Target, a DUF6973 domain-containing protein from Flavobacteriaceae: MTILRRIATLNFRELVVLCVIFLRRPFFLLPTYKATHQAVEICNRLYGELHHEDNRTNAFRHALWNYLICKYCLNIAGSQEKSVSWSREITDLHERLSPNEALARRMDLHNNRIGREIFLRFSGSEEQVVLFLQQKTREAIQVVSLEEIEEERENLVFIEKLK

Starting minibinder: SERLREILKSDDMQFFLIAVGAALIAIFKFLAKHSSDPEIAERARRRLEAVVDFLEEVDRVRDPDVDPEELEEIRERLLQ

Predicted complex (target, then binder):
Amino acid sequence: MTILRRIATLNFRELVVLCVIFLRRPFFLLPTYKATHQAVEICNRLYGELHHEDNRTNAFRHALWNYLICKYCLNIAGSQEKSVSWSREITDLHERLSPNEALARRMDLHNNRIGREIFLRFSGSEEQVVLFLQQKTREAIQVVSLEEIEEERENLVFIEKLK
Amino acid sequence: SERLREILKSDDMQFFLIAVGAALIAIFKFLAKHSSDPEIAERARRRLEAVVDFLEEVDRVRDPDVDPEELEEIRERLLQ
């Protein structure tokens, strides 16, 4: 589906939410764009197209994306807490607008949270966090239920098949 | 380029472009139709057209086989 068609088919509630978020935070747009571009570029380089599926590499992408949003928005946000709050807000919106099943959505929200927590606790360069996240991706836990996701605190999670 | 197309086809970049594009289109369309200052309304109209034209070009880059008549119909609808 084209971007133009997706925009033309958004309902009133979705448009209001998008307008409010971006009118309140216009200066976050460029660093959020740069973080998104970088996350996709890194994932494409490391994993090719696999990171678009519900698998371990999807978990890597969600965590890295949130980490980079937090990192790139930090200077404008003025604090780690505000940067984390923005990253959660925009990536929660992404999940709300996605046509995912409940399990897949909860998985993505969990991996998003892990990425934001890594931002708060990890010291090092972008290259170093990528290596760290690659290891967490190898250690990711396969889940089949919402209860299993809720039991994980620090591990990335994935489901074996899309939907 | 192939690298640019791969980035623009990603789910995360598509979401960002949809979200920002939709918000800007809605804002500029409101200003173009409802501003009492004609200079503000005209600038909003130009910005609206620029955003829609940019997104149309992004769609062409993402999918070279996209139906150009489909894009033009959607463009006209969004500019109304």

The site is mostly helical. It includes a hydrophobic stretch near the target's N-terminus (Ile3, Leu4, Ile7), a nonpolar patch around Leu18 and Phe22, and a mixed surface bearing Tyr33, Val40, Glu49, Arg61 and Trp65. All structures and binding effects described here are computed predictions, not measurements.

Edits are made in the four-helix binder. Each step is compared with the template, the best design so far.

## Step 1

Problem: Binder Ala22 (helix 2) rests against target Ile7, and binder Ile74 (helix 4) against target Leu4 and Arg5. What does A22G/I74L do?

Solution: The pair is expected to enhance affinity and becomes the template. Leu74 keeps the same partners, while Gly22 only grazes target Ile7, Leu10 and Leu15. The contacts do not explain the gain, and neither edit can be credited alone.

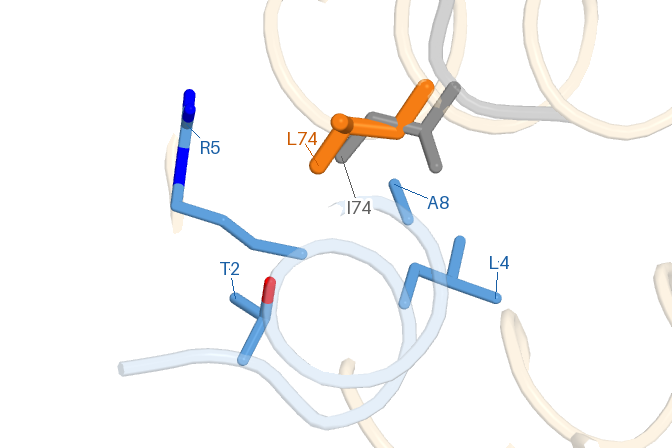
I74L beside target Leu4 and Arg5, with the old side chain gray, the new one orange and target residues blue. Dashes in these pictures mark polar contacts in a single prediction; the text follows the consensus of the predictions, so the two can differ.

## Step 2

Problem: Binder Asp59 (helix 3) touches target Thr2 and Ile3 and hydrogen-bonds to the backbone of Ile3 and Leu4. How does D59I fare?

Solution: The predicted effect is strongly negative, and the template stays. The binder can no longer be placed reliably, probably because isoleucine cannot supply those hydrogen bonds.

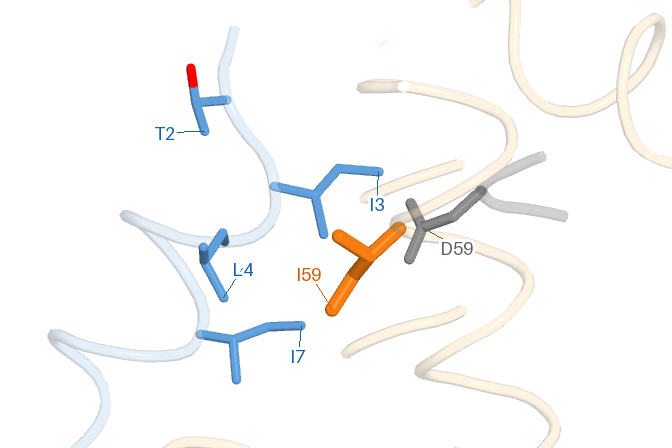
D59I near target Thr2, Ile3 and Leu4.

## Step 3

Problem: Binder Ala19 (helix 2) lies against target Phe22. What follows from A19S?

Solution: Predicted affinity is about the same, so the edit is not kept. Serine still meets Phe22 and is apparently small enough to fit.

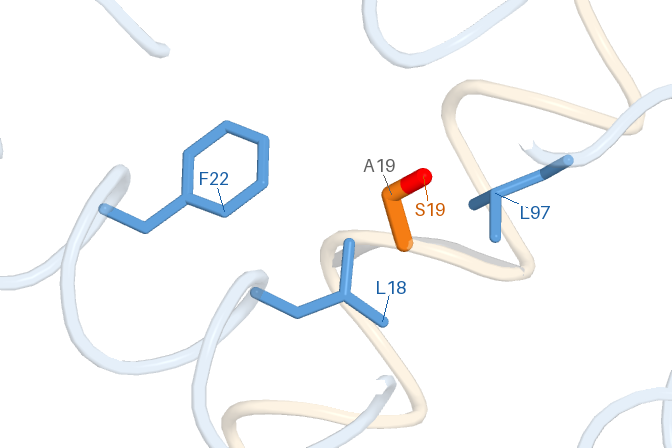
A19S with target Leu18, Phe22 and Leu97.

## Step 4

Problem: Binder Val20 (helix 2) also contacts target Phe22. What is the effect of V20E?

Solution: It is predicted to destabilize the complex greatly and is dropped. Glutamate loses Phe22 and just brushes target Leu29. A charged group likely suits this nonpolar patch poorly.

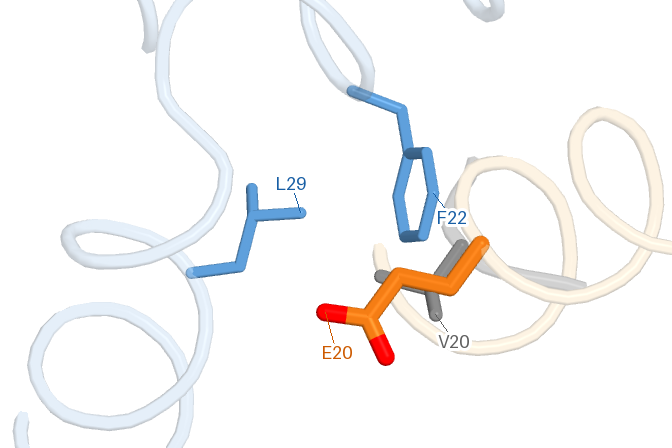
V20E with target Phe22 and Leu29.

## Step 5

Problem: In helix 2, binder Met13 touches target Tyr33, Thr36 and His37, and binder Ala23 touches target Leu18 and Cys19. How does M13Y/A23L compare?

Solution: The pair is expected to reduce affinity, so the template stands. Leu23 adds target Phe22, but Tyr13 retains only Tyr33. A rigid ring may fit less well than flexible methionine, though either edit could be responsible.

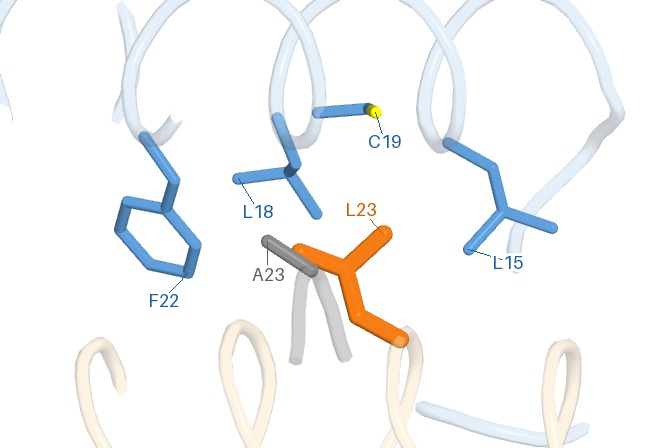
A23L among target Leu18, Cys19 and Phe22.

## Step 6

Problem: Binder Ser10, in the loop between helices 1 and 2, sits against target Val40. What does S10D do?

Solution: The predicted effect is negative, and serine stays. Asp10 still touches Val40, while binder Asp12 loses its packing against target Arg61. Extra charge beside valine and the binder's own aspartates may be unfavorable.

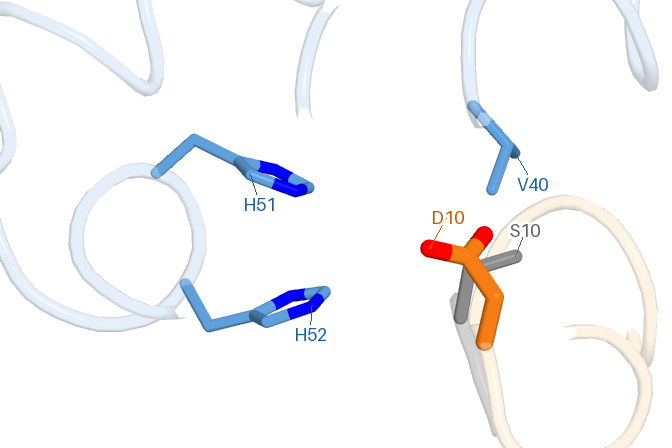
S10D near target Val40, His51 and His52.

## Step 7

Problem: Binder Ala23 contacts target Leu18 and Cys19. What happens with A23P?

Solution: The predicted effect is neutral, leaving the template unchanged. Proline keeps both partners, although binder Ile27 loses target Leu23. Its compact nonpolar ring seems acceptable here, despite proline's tendency to bend helices.

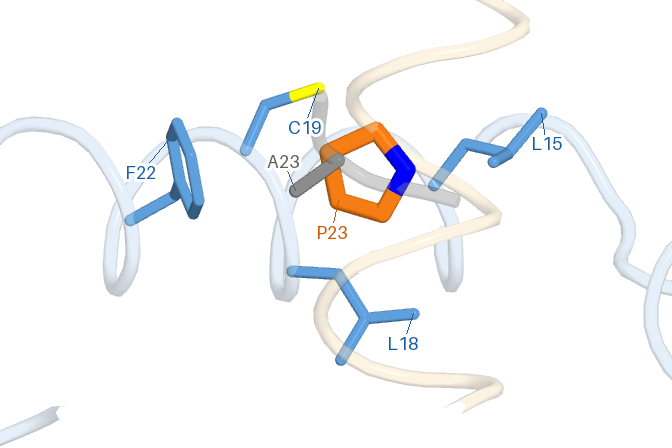
A23P among target Leu15, Leu18, Cys19 and Phe22.

## Step 8

Problem: Binder Glu6 (helix 1) grazes target Asn44, and binder Met13 spans target Tyr33, Thr36 and His37. How does E6T/M13S fare?

Solution: It is predicted to destabilize the complex and is set aside. Thr6 has no lasting partner, Ser13 hardly reaches Tyr33, and binder Ile7 and Ser10 lose target His37 and Val40. Shortening residue 13 plausibly loosens this region, but that edit is not tested alone.

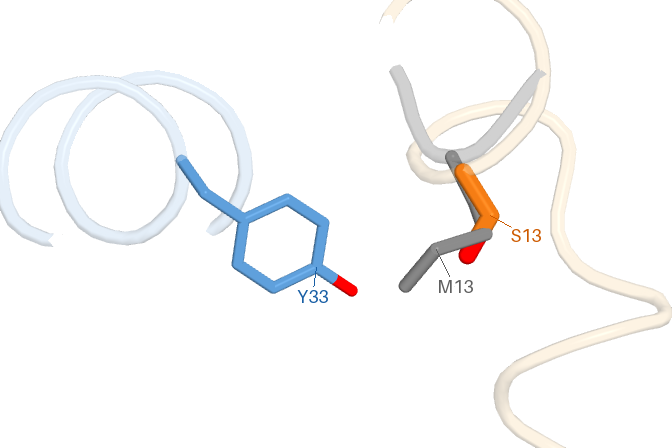
M13S near target Tyr33, with the old binder overlaid on the new pose.

## Step 9

Problem: Binder Glu6 makes only light contact with target Asn44. What does E6R do?

Solution: This edit is expected to enhance affinity and joins the template. Arg6 forms a salt bridge with target Glu49. The likely benefit is a long, positive side chain replacing a negative one near an acidic residue.

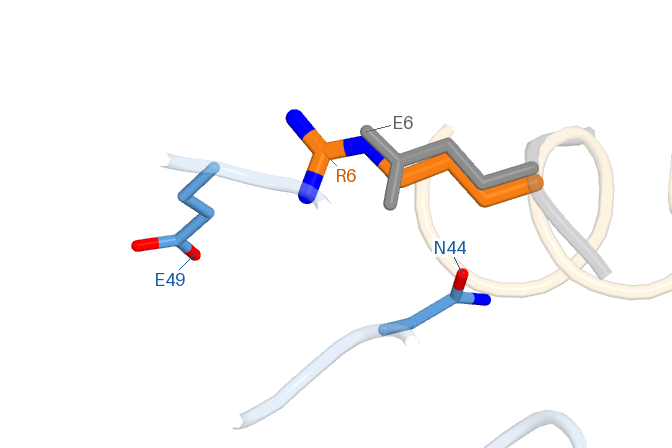
E6R with target Asn44 and Glu49.

## Step 10

Problem: Binder Asp12, near the start of helix 2, forms a salt bridge with target Arg61 and touches Trp65. What follows from D12P?

Solution: The predicted effect is strongly positive, giving a new template. Pro12 nestles against target Val40, Arg61 and Trp65, while binder Asp11 gains packing with target His94 and binder Phe15 with target Leu97. Nonpolar contact apparently outweighs the lost salt bridge, and proline generally suits a helix's first turn.

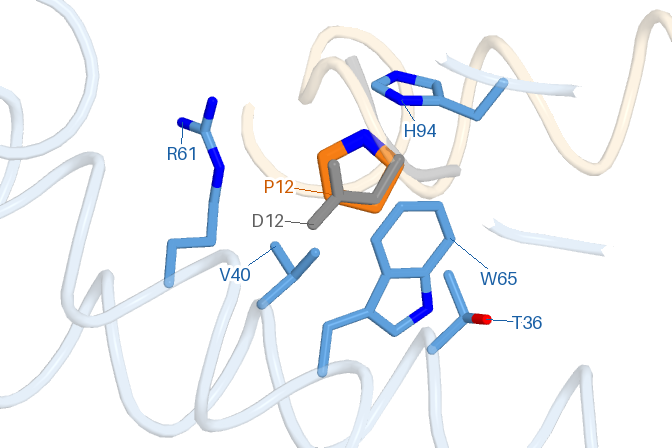
D12P among target Val40, Arg61 and Trp65.

## Step 11

Problem: Binder Ala19 rests on target Phe22. How does A19E compare?

Solution: It is expected to reduce affinity sharply and is discarded. Glu19 reaches target Leu18, Phe22, Leu93 and Leu97, while binder Asp11 loses its hydrogen bond to target His94. Burying a charge among hydrophobic residues probably costs more than the added contact returns.

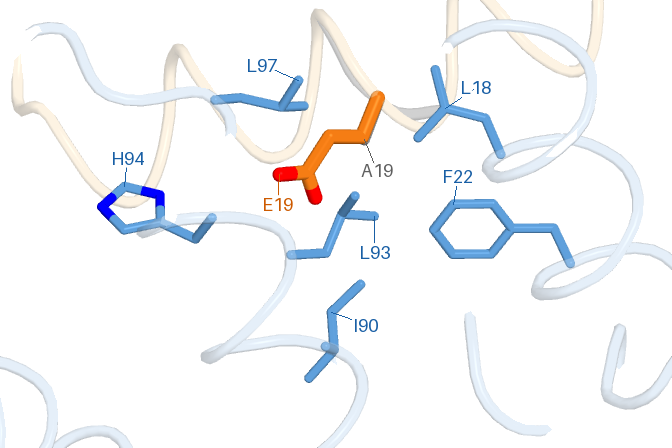
A19E among target Leu18, Phe22, Leu93 and Leu97.

## Step 12

Problem: Binder Leu74 lies against target Leu4 and Arg5. What is the effect of L74V?

Solution: Little change in affinity is predicted, and leucine stays. Valine keeps both partners, and binder Glu73 gains a salt bridge with target Arg5. A smaller aliphatic side chain seems sufficient.

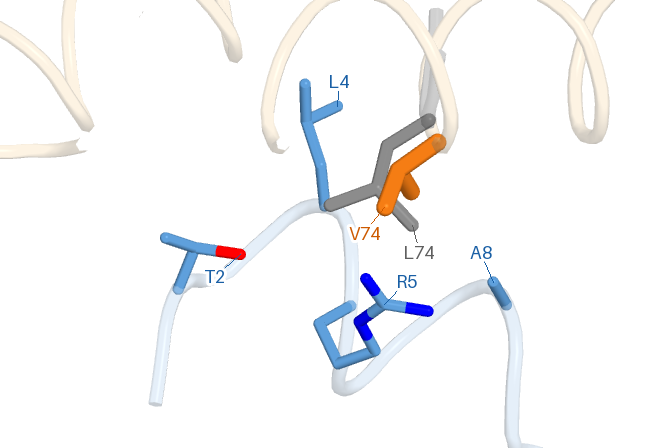
L74V beside target Leu4 and Arg5.

## Step 13

Problem: With binder Leu74 still against target Leu4 and Arg5, what does L74F do?

Solution: The edit is predicted to destabilize the complex severely and is not kept. Phe74 makes no consistent target contact, and binder Asp59 loses its hydrogen bond to the backbone of target Leu4. The ring is probably too bulky for a space that accepts isoleucine, leucine and valine.

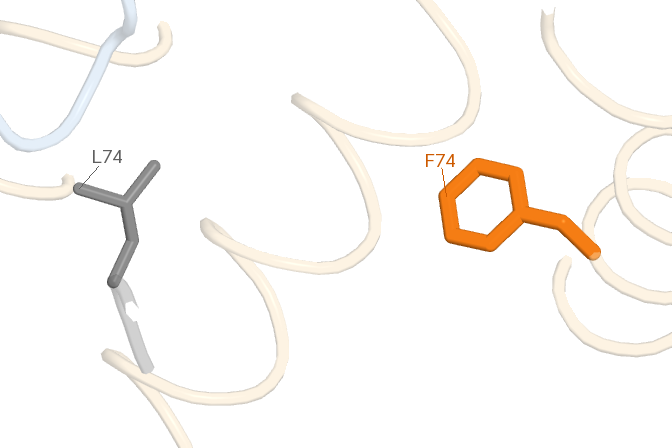
L74F, with the old binder overlaid on the new pose and no target residue close enough to draw.

## Step 14

Problem: Binder Val52 (helix 3) just brushes target Leu4. How does V52A fare?

Solution: The predicted effect is negligible, so the template stands. Alanine's contact is equally faint, suggesting that this position contributes little.

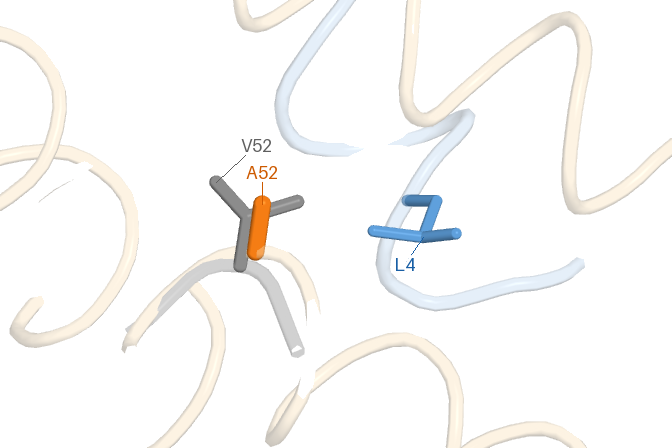
V52A near target Leu4.

## Step 15

Problem: Binder Arg3 (helix 1) forms a salt bridge with target Glu41. What happens with R3E?

Solution: Affinity is expected to stay about level, and arginine remains. Glu3 now puts a like charge near Glu41. The contacts do not explain this tolerance; perhaps water screens the charges.

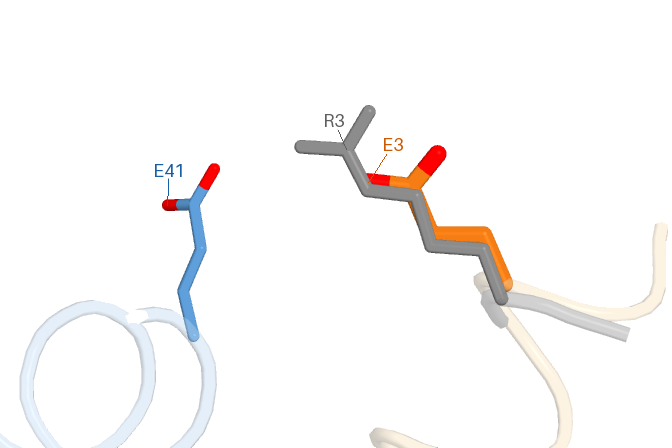
R3E beside target Glu41.

## Step 16

Problem: Binder Val52 grazes target Leu4, and binder Leu71 (helix 4) touches target Thr2. What does V52F/L71Q do?

Solution: The predicted effect is neutral, and neither edit is kept. Phe52 now presses against Leu4 and Gln71 skims it, but binder Leu78 loses its hold there. Gains and losses may cancel.

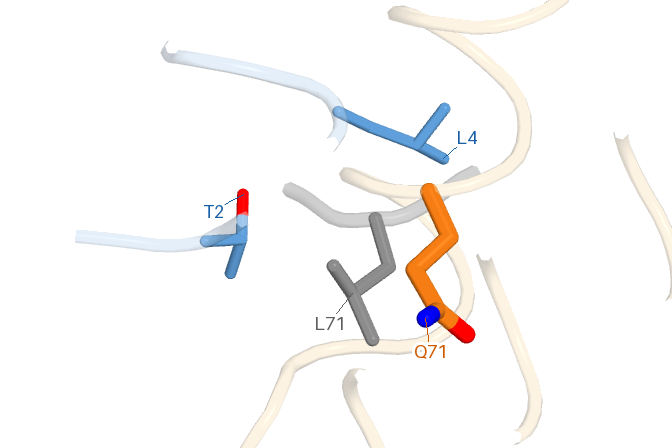
L71Q near target Thr2 and Leu4.

## Step 17

Problem: In helix 2, binder Leu17 contacts target Ile3, and binder Gly22 lightly touches target Ile7, Leu10 and Leu15. How does L17K/G22P compare?

Solution: The pair is expected to reduce affinity drastically and is dropped. No dependable model of the complex emerges. Lysine may bring charge into hydrophobic packing, or proline may distort the helix; their effects cannot be separated.

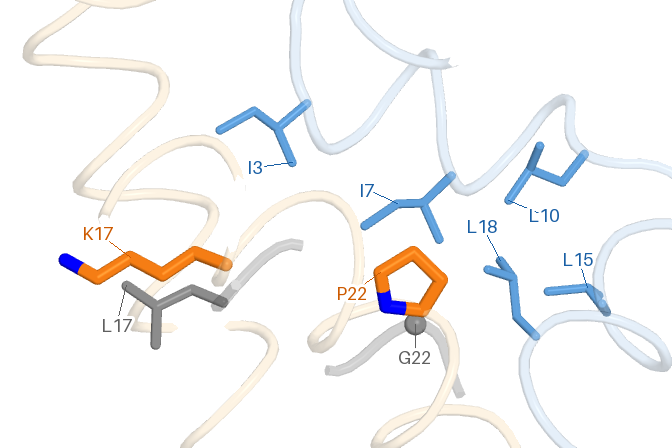
L17K and G22P near target Ile3, Ile7, Leu10 and Leu15.

## Step 18

Problem: Binder Leu71 sits against target Thr2. What follows from L71A?

Solution: Predicted stability is essentially unchanged, and the template stays. Ala71 has no persistent target partner, so the Thr2 contact appears dispensable.

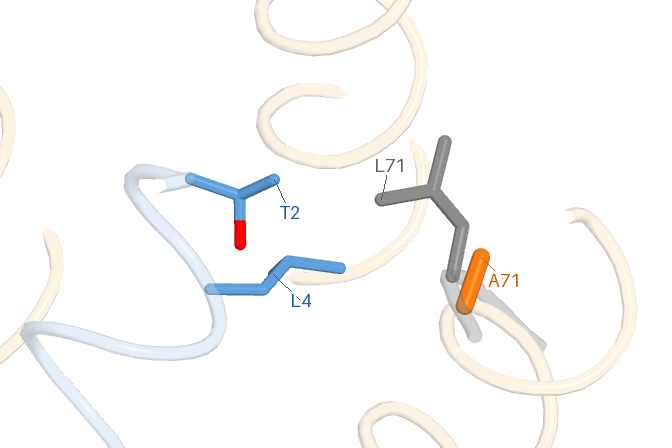
L71A near target Thr2 and Leu4.

## The final design

The best design is the template from step 10, carrying E6R/D12P/A22G/I74L. Its interface is modelled with confidence, and it is predicted to bind far better than the start.

Final sequence: SERLRRILKSDPMQFFLIAVGGALIAIFKFLAKHSSDPEIAERARRRLEAVVDFLEEVDRVRDPDVDPEELEELRERLLQ

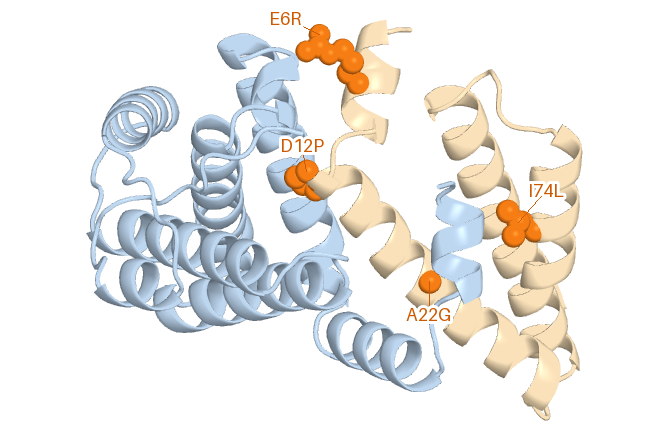
The final complex, with the target pale blue, the binder pale orange and side chains that differ from the start as orange spheres.

## What this target wants

The predictions favor a largely nonpolar binder helix 2, with proline at 12 against target Val40, Arg61 and Trp65, a small uncharged residue at 19 and a hydrophobic one at 20 against target Phe22. Binder Phe15, Phe16 and Ile18 extend this face but are untested, while Met13 and Leu17 look worth keeping on the evidence of paired edits only.

Elsewhere in the binder, the models favor Asp59 bonding to the target's N-terminal backbone, arginine at 6 facing target Glu49, and an aliphatic residue at 74 beside target Leu4 and Arg5. Binder positions 3, 23, 52 and 71 tolerate some change.

The predictions argue against acidic residues at binder positions 10, 19 and 20, a bulky ring at 74, the L17K/G22P pair, and replacing Asp59 with a side chain that cannot hydrogen-bond.